# Nanobody variants against a cystatin: worked questions on the interface

The target is a cystatin from Aedini.

Target sequence: MDGQPITGGVHPTENLNAEHHDFIKAALNETGTHAGRKYKVLRSSQQVVAGMKYTFYIVFEDDESGQEYKITAWSRPWLQDKGEALKLTFDKHEPK

Starting nanobody: QVQLAESGGGLVQAGGSLRLSCAASGRTSSLYFMGWFRQAPGKERDFVAGIVVNNGNTYYADSVKGRFTITRDNYKNTLYLQMDSLKPEDTAVYYCKGLVPLRSWVNLRNVWGQGTLVTVSS

Modelled complex:
């Protein structure tokens, strides 16, 4: 069973807001090697949990191979004073 | 420029109820999150309950689940905390907190109210 219907299908890339892009940029900055690279979001999803978890699948516009990357962001704003308000991941995405 | 003002604290016997209010003023459209924290003497401020403004999702500390209810009046920009079944360990100064984005949604600024004292006697 795949993920929730609110993934990819309910968040067209042009409808992502500034918050979503700030999460993606922050994840790229944490890599140290992909900071500031131009990207396109292919699909995204979100899930209400303890906080909100976002998943973004992106490609870099300067990479004609079409290599996909997976970014996750877990937002729990009430943990800001503990430095845990946002947890980000960045991984190469290999199709099965 | 968001200011927060709490009210509704007081002395109540164990098992009783109180309702706290936090009125937000100024550039309230910039609020991302509003919540309640509490601080007993000699302790750190602990999270009690909060609302993410944009989606209305609420979150509670385990110690208050089922007893406290957080709500927000979107028109009045006022946050409420209904506190039922109060216990002496709920005695604390209760602070309203807001989070406002600085330059991005990953960089948030705290705005605190001045606090309101809740004393629960047995």

No binding experiment stands behind what follows: the structures and the outcomes are all computed predictions. Residues are numbered sequentially along each chain as shown.

## CDR2 and CDR3 at Gly51, Trp78 and Gln80

The starting design is the first running best. Its Tyr59, in CDR2, hydrogen-bonds to the backbone of the target's Gly51 and rests against Gly51 and Trp78. How would the mutation Y59L change the interaction with the target?

Result: It is predicted to weaken it, so the starting design remains the running best. The model finds no reliable placement for Leu59. A likely reason is that leucine, which has no polar group in its side chain, cannot replace the hydrogen bond to Gly51.

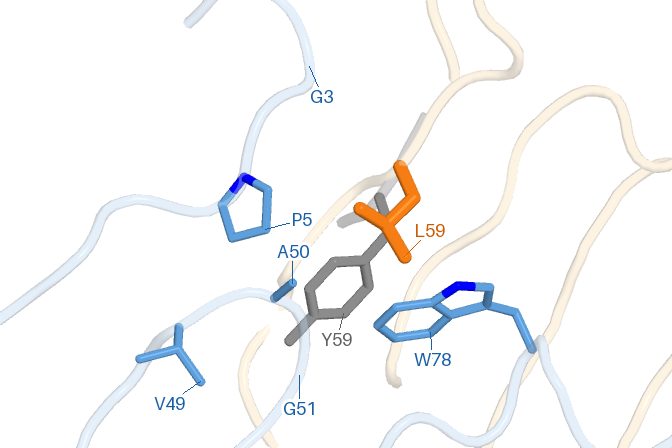
Close-up of Y59L, with the old side chain in gray, the new one in orange and target residues including Gly51 and Trp78 in blue. Only one of the repeated predictions is pictured each time, with dashes for its possible hydrogen bonds; the text counts only contacts that most of the models share.

In CDR3, the binder's Asn110 hydrogen-bonds to the target's Gln80 and Asp81. The next mutation is N110S, which puts a shorter polar side chain there. Is this variant going to bind the target worse?

Result: No, better, by prediction, and N110S is carried forward. Ser110 itself only grazes Gln80 and Asp81, but the binder's Lys97 now hydrogen-bonds to Gln80. That new bond may compensate for the lost ones, though the contacts alone do not clearly explain a gain.

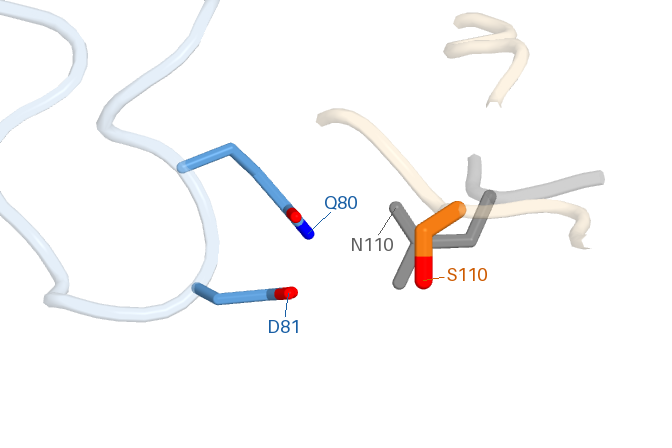
Close-up of N110S beside the target's Gln80 and Asp81.

Asn55, in CDR2, makes only slight contact with the target's Tyr54. The mutation N55K puts a long, positively charged side chain in its place. Would the variant bind the target better or worse than the running best?

Result: Neither; the prediction is about the same, and Asn55 stays. Lys55 forms a salt bridge with the target's Glu19 and a hydrogen bond to Tyr54, yet no advantage follows. Perhaps holding a flexible lysine in place costs about as much as the new contacts return.

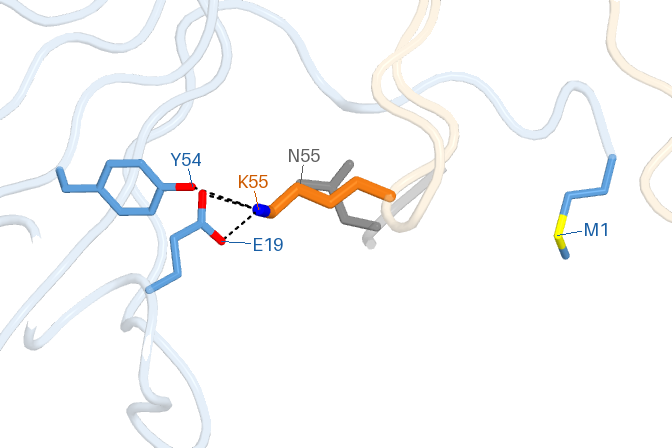
Close-up of N55K, with the target's Met1, Glu19 and Tyr54.

Back at position 59, Tyr59 of the running best lies against the target's Gly51 and Trp78. The mutation Y59V replaces the aromatic ring with a small hydrophobic side chain. How would it change the interaction with the target?

Result: It likely wouldn't change it, according to the prediction, and Tyr59 stays. Val59 keeps Trp78 but loses Gly51, and the binder's framework residue Phe37 no longer rests on Trp78. The contacts shrink without a predicted penalty, so they do not explain why valine fares differently from leucine here.

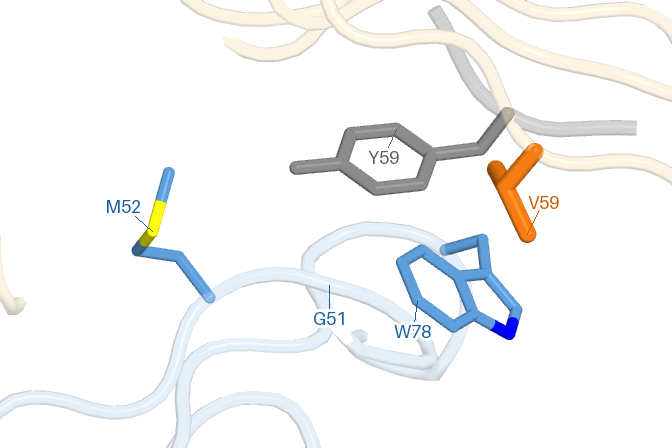
Close-up of Y59V, with the target's Gly51, Met52 and Trp78.

## CDR3 beside Asp22, and the CDR2 loop

Ser104, in CDR3, just brushes the target's Asp22. The mutation S104V swaps a small polar side chain for a hydrophobic one. Is the variant going to bind the target worse?

Result: Yes, worse, by prediction, and Ser104 stays. Val104 touches Asp22 no more firmly than serine does, while the neighboring Trp105 of the binder loses its contact with the target's Ala18. A hydrophobic side chain probably gains little beside a charged aspartate.

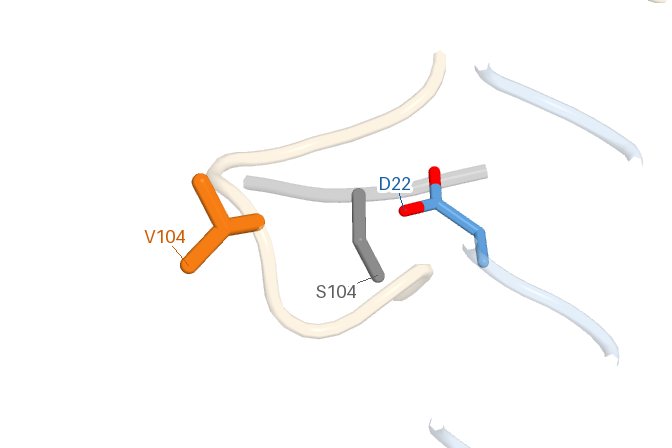
Close-up of S104V beside the target's Asp22.

Gly56, in CDR2, has no lasting contact with the target. The mutation G56P introduces proline, which stiffens the chain. Would the variant bind the target better or worse than the running best?

Result: Neither; it is predicted to do about as well, and Gly56 stays. Pro56 makes no lasting contact either. The likely reading is that this position lies outside the working interface, and that the loop tolerates the stiffer residue.

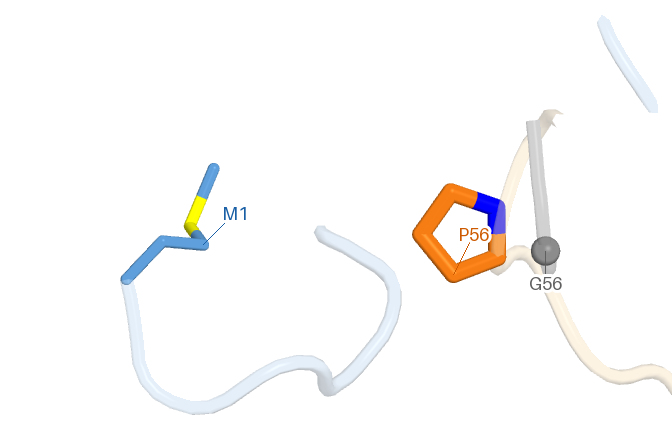
Close-up of G56P, with the target's Met1.

Trp105, in CDR3, lies against the target's Ala18, Glu19 and Asp22, and its backbone hydrogen-bonds to Asp22. The mutation W105Y keeps an aromatic ring but makes it smaller and adds a hydroxyl group. How would it change the interaction with the target?

Result: It is predicted to strengthen it, and W105Y joins the running best. Tyr105 touches the same three residues and keeps the backbone hydrogen bond. The listed contacts therefore do not explain the gain; they show only that tyrosine can fill tryptophan's role.

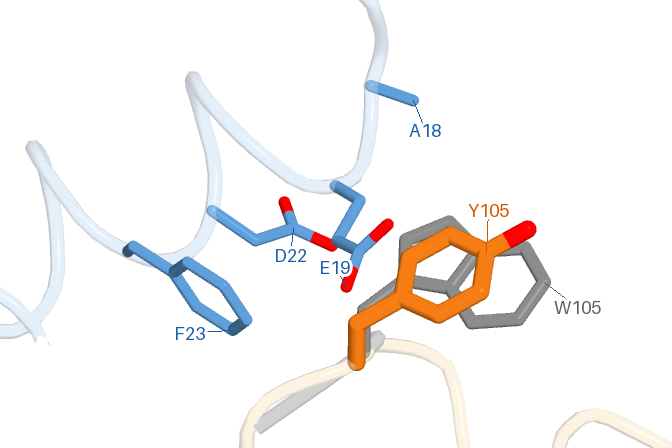
Close-up of W105Y, with the target's Ala18, Glu19, Asp22 and Phe23.

Position 59 comes up again, with Tyr59 still resting against the target's Gly51 and Trp78. The mutation Y59D replaces the ring with a short, negatively charged side chain. Is the variant going to bind the target worse?

Result: No, better, by prediction, and Y59D is carried forward. Asp59 hydrogen-bonds to the backbone of Gly51 and touches Ala50 and Trp78, while the binder's Asn57 adds its own hydrogen bond to the Gly51 backbone. A compact polar side chain probably suits this exposed stretch of backbone.

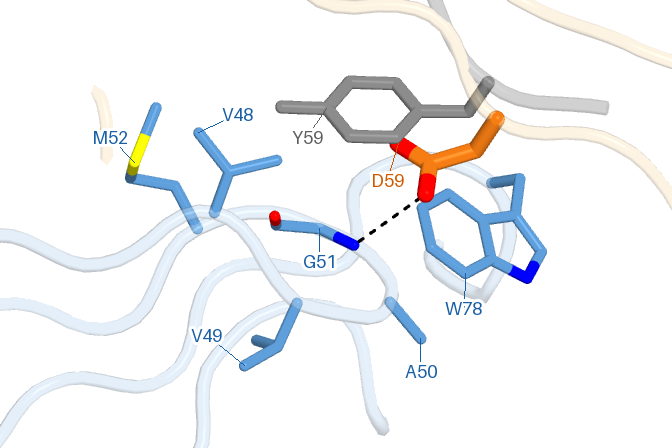
Close-up of Y59D, with target residues including Ala50, Gly51 and Trp78.

## CDR3 along Ala18 to Asp22 and Pro77 to Gln80

Tyr105 now covers the target's Ala18, Glu19 and Asp22, with its backbone bonded to Asp22. The mutation Y105R trades the ring for a positive charge near two acidic residues. Would the variant bind the target better or worse than the running best?

Result: Far worse, by prediction, so Tyr105 stays. Arg105 does form a salt bridge with Asp22 and keeps the backbone hydrogen bond, but its packing shrinks to Glu19 alone. The charge pair probably does not repay the loss of the aromatic surface.

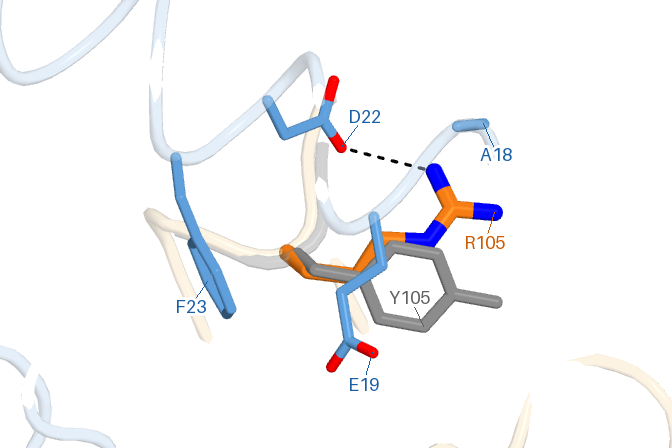
Close-up of Y105R, with the target's Ala18, Glu19, Asp22 and Phe23.

The next variant combines three CDR3 mutations: L99A, L108Y and S110L. Leu99 rests on the target's Pro77 and Gln80, Leu108 hydrogen-bonds to Gln80 through its backbone, and Ser110 only skims Gln80. How would these mutations together change the interaction with the target?

Result: They are predicted to weaken it greatly, and none is kept. The model cannot place any of the three new side chains with confidence. Losing leucine's hydrophobic bulk at position 99 may contribute, but the mutations come together and the blame cannot be divided.

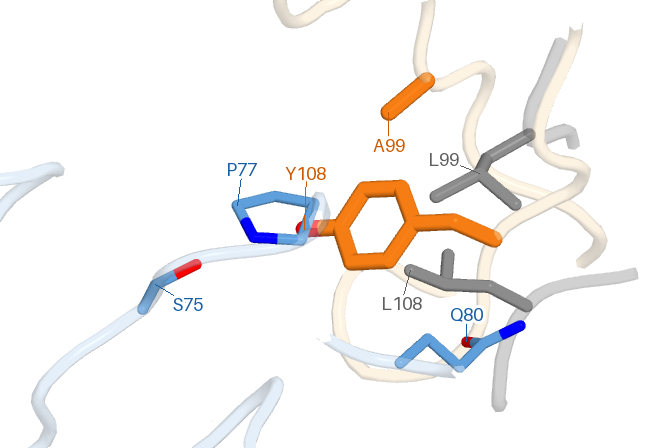
Close-up of L108Y and L99A, with the target's Ser75, Pro77 and Gln80.

Ser104 still makes only light contact with the target's Asp22. The mutation S104L places a larger hydrophobic side chain there than valine. Is the variant going to bind the target worse?

Result: Yes, far worse, by prediction, and Ser104 stays. Leu104 does press against Asp22, and the binder's Ser110 gains a hydrogen bond to Gln80, but the binder's Val106 loses its contact with Ala26. As with valine, a greasy side chain against a charged one is probably a poor match.

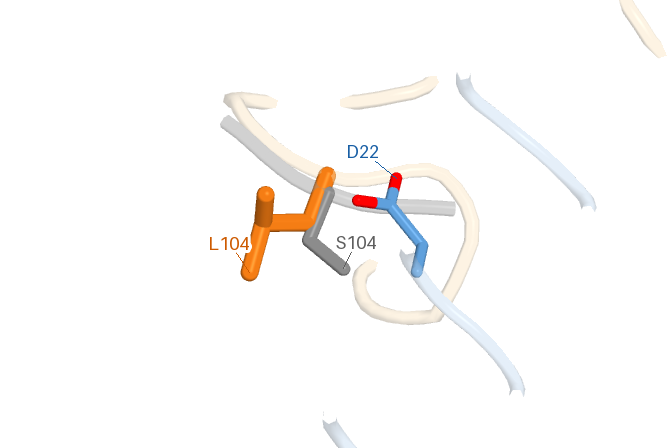
Close-up of S104L beside the target's Asp22.

Another triple variant carries K97P, L99F and Y105T. In the running best, Lys97 hydrogen-bonds to the target's Gln80, Leu99 lies on Pro77 and Gln80, and Tyr105 covers Ala18, Glu19 and Asp22 while its backbone bonds to Asp22. Would the variant bind the target better or worse than the running best?

Result: Far worse, by prediction, and all three mutations are dropped. Pro97 has no lasting contact, Phe99 lies against Pro77 and Trp78, and Thr105 reaches only Glu19. The whole binder shifts, and Asp59 loses its bond to Gly51. Threonine's lack of a ring may matter, but no single mutation can be held responsible.

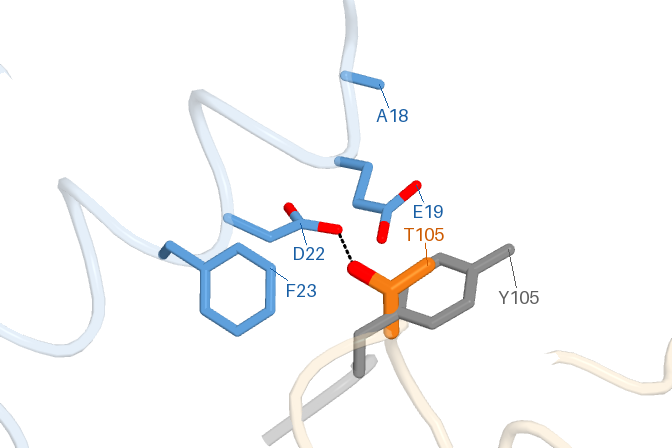
Close-up of Y105T, with the target's Ala18, Glu19, Asp22 and Phe23.

## CDR1 and CDR2 around Trp78, Glu19 and Gly51

Phe33, in CDR1, lies against the target's Pro77 and Trp78. The mutation F33W installs a larger aromatic side chain. How would it change the interaction with the target?

Result: It likely wouldn't change it, by prediction, and Phe33 stays for now. Trp33 rests on the same two residues. Elsewhere, the binder's Ser104 gains contact with Asp22, while Tyr32 loses Pro77 and Asn57 loses its bond to Gly51. Either aromatic ring seems able to cover this hydrophobic patch.

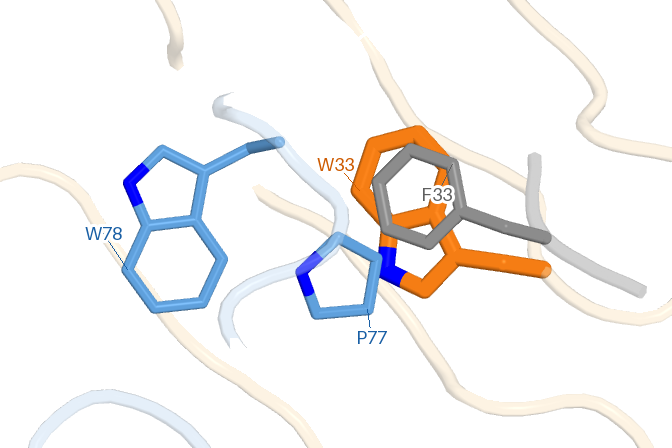
Close-up of F33W, with the target's Pro77 and Trp78.

Next to it, Tyr32 hydrogen-bonds to the target's Glu19 and lies against Glu19 and Pro77. The mutation Y32R brings a positive charge to a site facing a negative one. Is the variant going to bind the target worse?

Result: Yes, far worse, by prediction, and Tyr32 stays. Despite the opposite charge nearby, the model finds no dependable position for Arg32. Tyrosine probably matters here for combining a polar group with an aromatic surface.

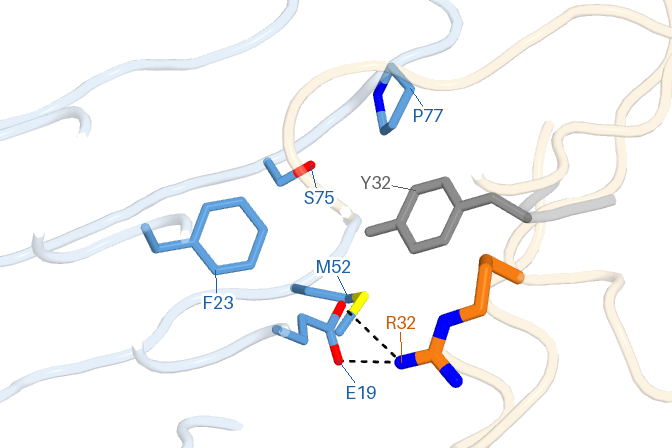
Close-up of Y32R, with target residues including Glu19 and Pro77.

Asp59 hydrogen-bonds to the backbone of the target's Gly51 and touches Ala50 and Trp78. The mutation D59L tries leucine again, this time in place of aspartate. Would the variant bind the target better or worse than the running best?

Result: Worse, by prediction, and Asp59 stays. Leu59 keeps only Trp78, and Asn57 also loses its bond to Gly51. Lys97 gains a salt bridge with the target's Asp81, which does not rescue the variant. The missing polar contact at Gly51 is the likely cost.

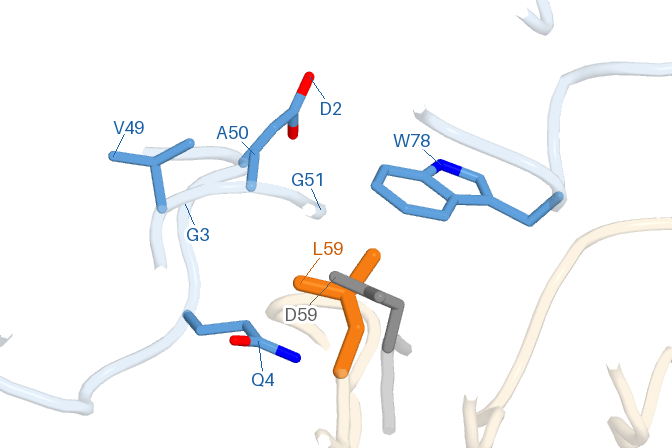
Close-up of D59L, with target residues including Ala50, Gly51 and Trp78.

Three mutations now arrive together: F33W, N54R and V106A. Phe33 covers the target's Pro77 and Trp78, Asn54 in CDR2 has no lasting contact, and Val106 in CDR3 packs among Asp22, Phe23, Ala26 and Leu86. How would they change the interaction with the target?

Result: They are predicted to strengthen it, and all three are carried forward. Trp33 keeps its contacts, Arg54 forms a salt bridge with Glu19, and Ala106 only skims its old neighbors. F33W alone made no predicted difference, so the gain probably involves N54R, V106A or the combination; the new charge pair is a plausible contributor.

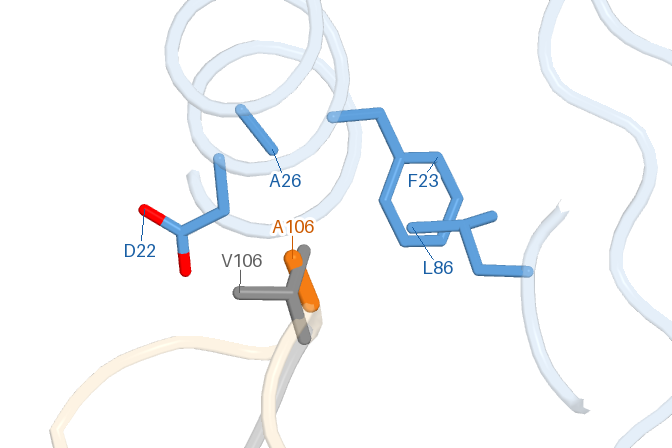
Close-up of V106A, with the target's Asp22, Phe23, Ala26 and Leu86.

## Position 59 and its partners

In the new running best, Asp59 still hydrogen-bonds to the target's Gly51 backbone and rests on Trp78. The mutation D59F offers a purely hydrophobic ring. Is the variant going to bind the target worse?

Result: Yes, worse, by prediction, and Asp59 stays. Phe59 lies against both Gly51 and Trp78 but makes no hydrogen bond. More surface contact probably does not make up for the lost polar one.

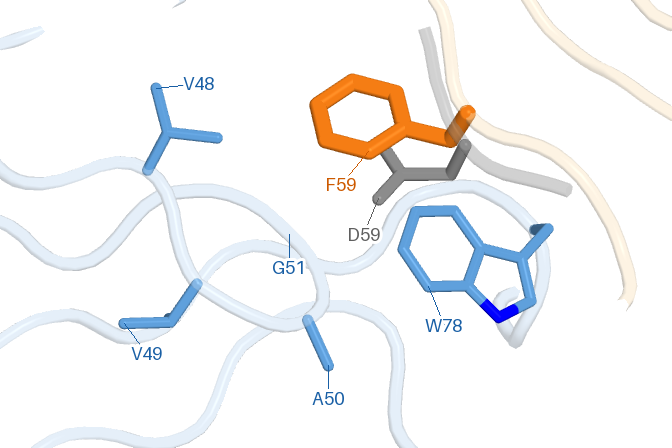
Close-up of D59F, with target residues including Gly51 and Trp78.

The next variant combines N55H, D59Y and A106V. Asn55 scarcely touches the target's Met52, Asp59 has its Gly51 bond and Trp78 contact, and Ala106 makes only light contact. Would the variant bind the target better or worse than the running best?

Result: Far worse, by prediction, and none is kept. His55 grazes Glu19 and Tyr54, Tyr59 rests on Ala50 and Trp78 without the hydrogen bond, and Val106 packs on Asp22, Ala26 and Leu86. The lost bond may contribute, but the mutations are not separated.

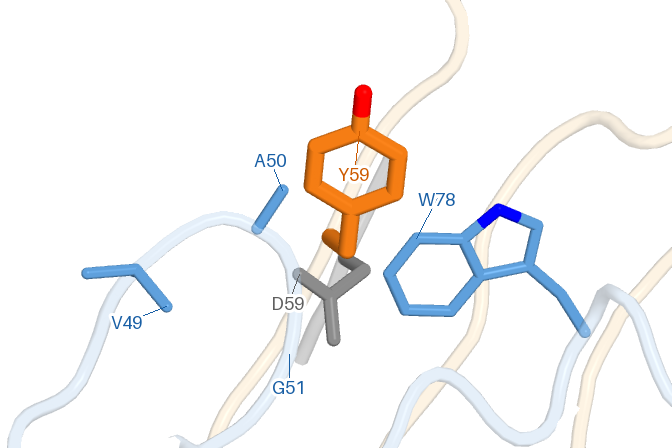
Close-up of D59Y, with the target's Val49, Ala50, Gly51 and Trp78.

A related variant carries W33F, D59Y and A106V, restoring three earlier residues while keeping Arg54. Trp33 covers the target's Pro77 and Trp78, Asp59 bonds to Gly51, and Ala106 touches its neighbors lightly. How would this change the interaction with the target?

Result: It is predicted to weaken it, and the running best stands. Phe33 keeps its contacts, Tyr59 both bonds to and packs on Gly51, and Val106 regains its packing. Tyr32 and Ser104 also gain contacts, with Pro77 and Asp22. The fuller set of contacts does not explain the weaker prediction.

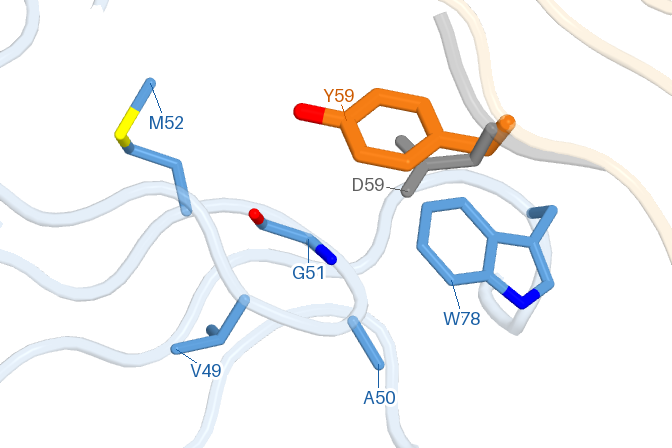
Close-up of D59Y, with target residues including Ala50, Gly51 and Trp78.

The overall best is therefore the variant that added F33W, N54R and V106A to N110S, W105Y and Y59D. It is predicted to bind far better than the starting design.

Final sequence: QVQLAESGGGLVQAGGSLRLSCAASGRTSSLYWMGWFRQAPGKERDFVAGIVVRNGNTDYADSVKGRFTITRDNYKNTLYLQMDSLKPEDTAVYYCKGLVPLRSYANLRSVWGQGTLVTVSS

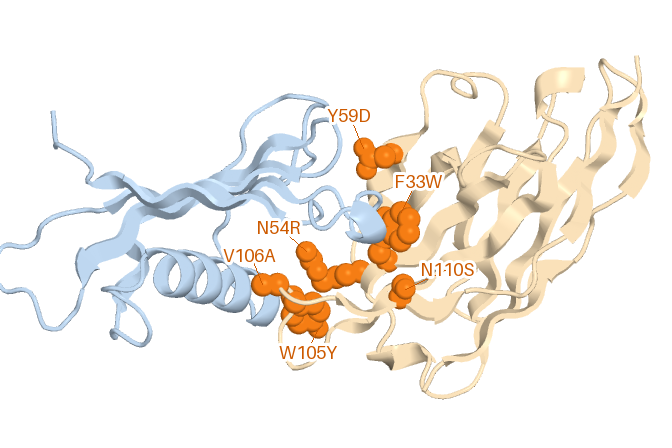
The whole final complex, with the target in pale blue, the binder in pale orange and the side chains that differ from the start as orange spheres.

## What this target wants from a binder

The predictions favor an aromatic side chain at binder position 33, where phenylalanine and tryptophan serve about equally against the target's Pro77 and Trp78. They favor tyrosine at 32, beside Glu19, and at 105, across Ala18, Glu19 and Asp22. Arginine fares far worse at both, even though acidic residues are close by.

At position 59, aspartate is favored for its bond to the Gly51 backbone. Leucine and phenylalanine do worse in its place. Tyrosine is weaker than aspartate in the direct swap, and valine merely matches tyrosine.

Position 104 favors a small polar serine next to Asp22; valine does worse and leucine far worse. Serine is favored over asparagine at 110, near Gln80. Arginine at 54, paired with Glu19, and alanine at 106 belong to the best design, but their separate contributions are untested. Leucine at 99 and 108 and lysine at 97 look worth keeping, though they were changed only in groups.

What to avoid, then, is hydrophobic bulk beside Asp22, and giving up an aromatic contact for a charge. A new salt bridge is no guarantee: lysine at 55 gains one with no predicted benefit. Nor is a longer list of contacts, since several variants gain contacts and are still predicted to bind worse.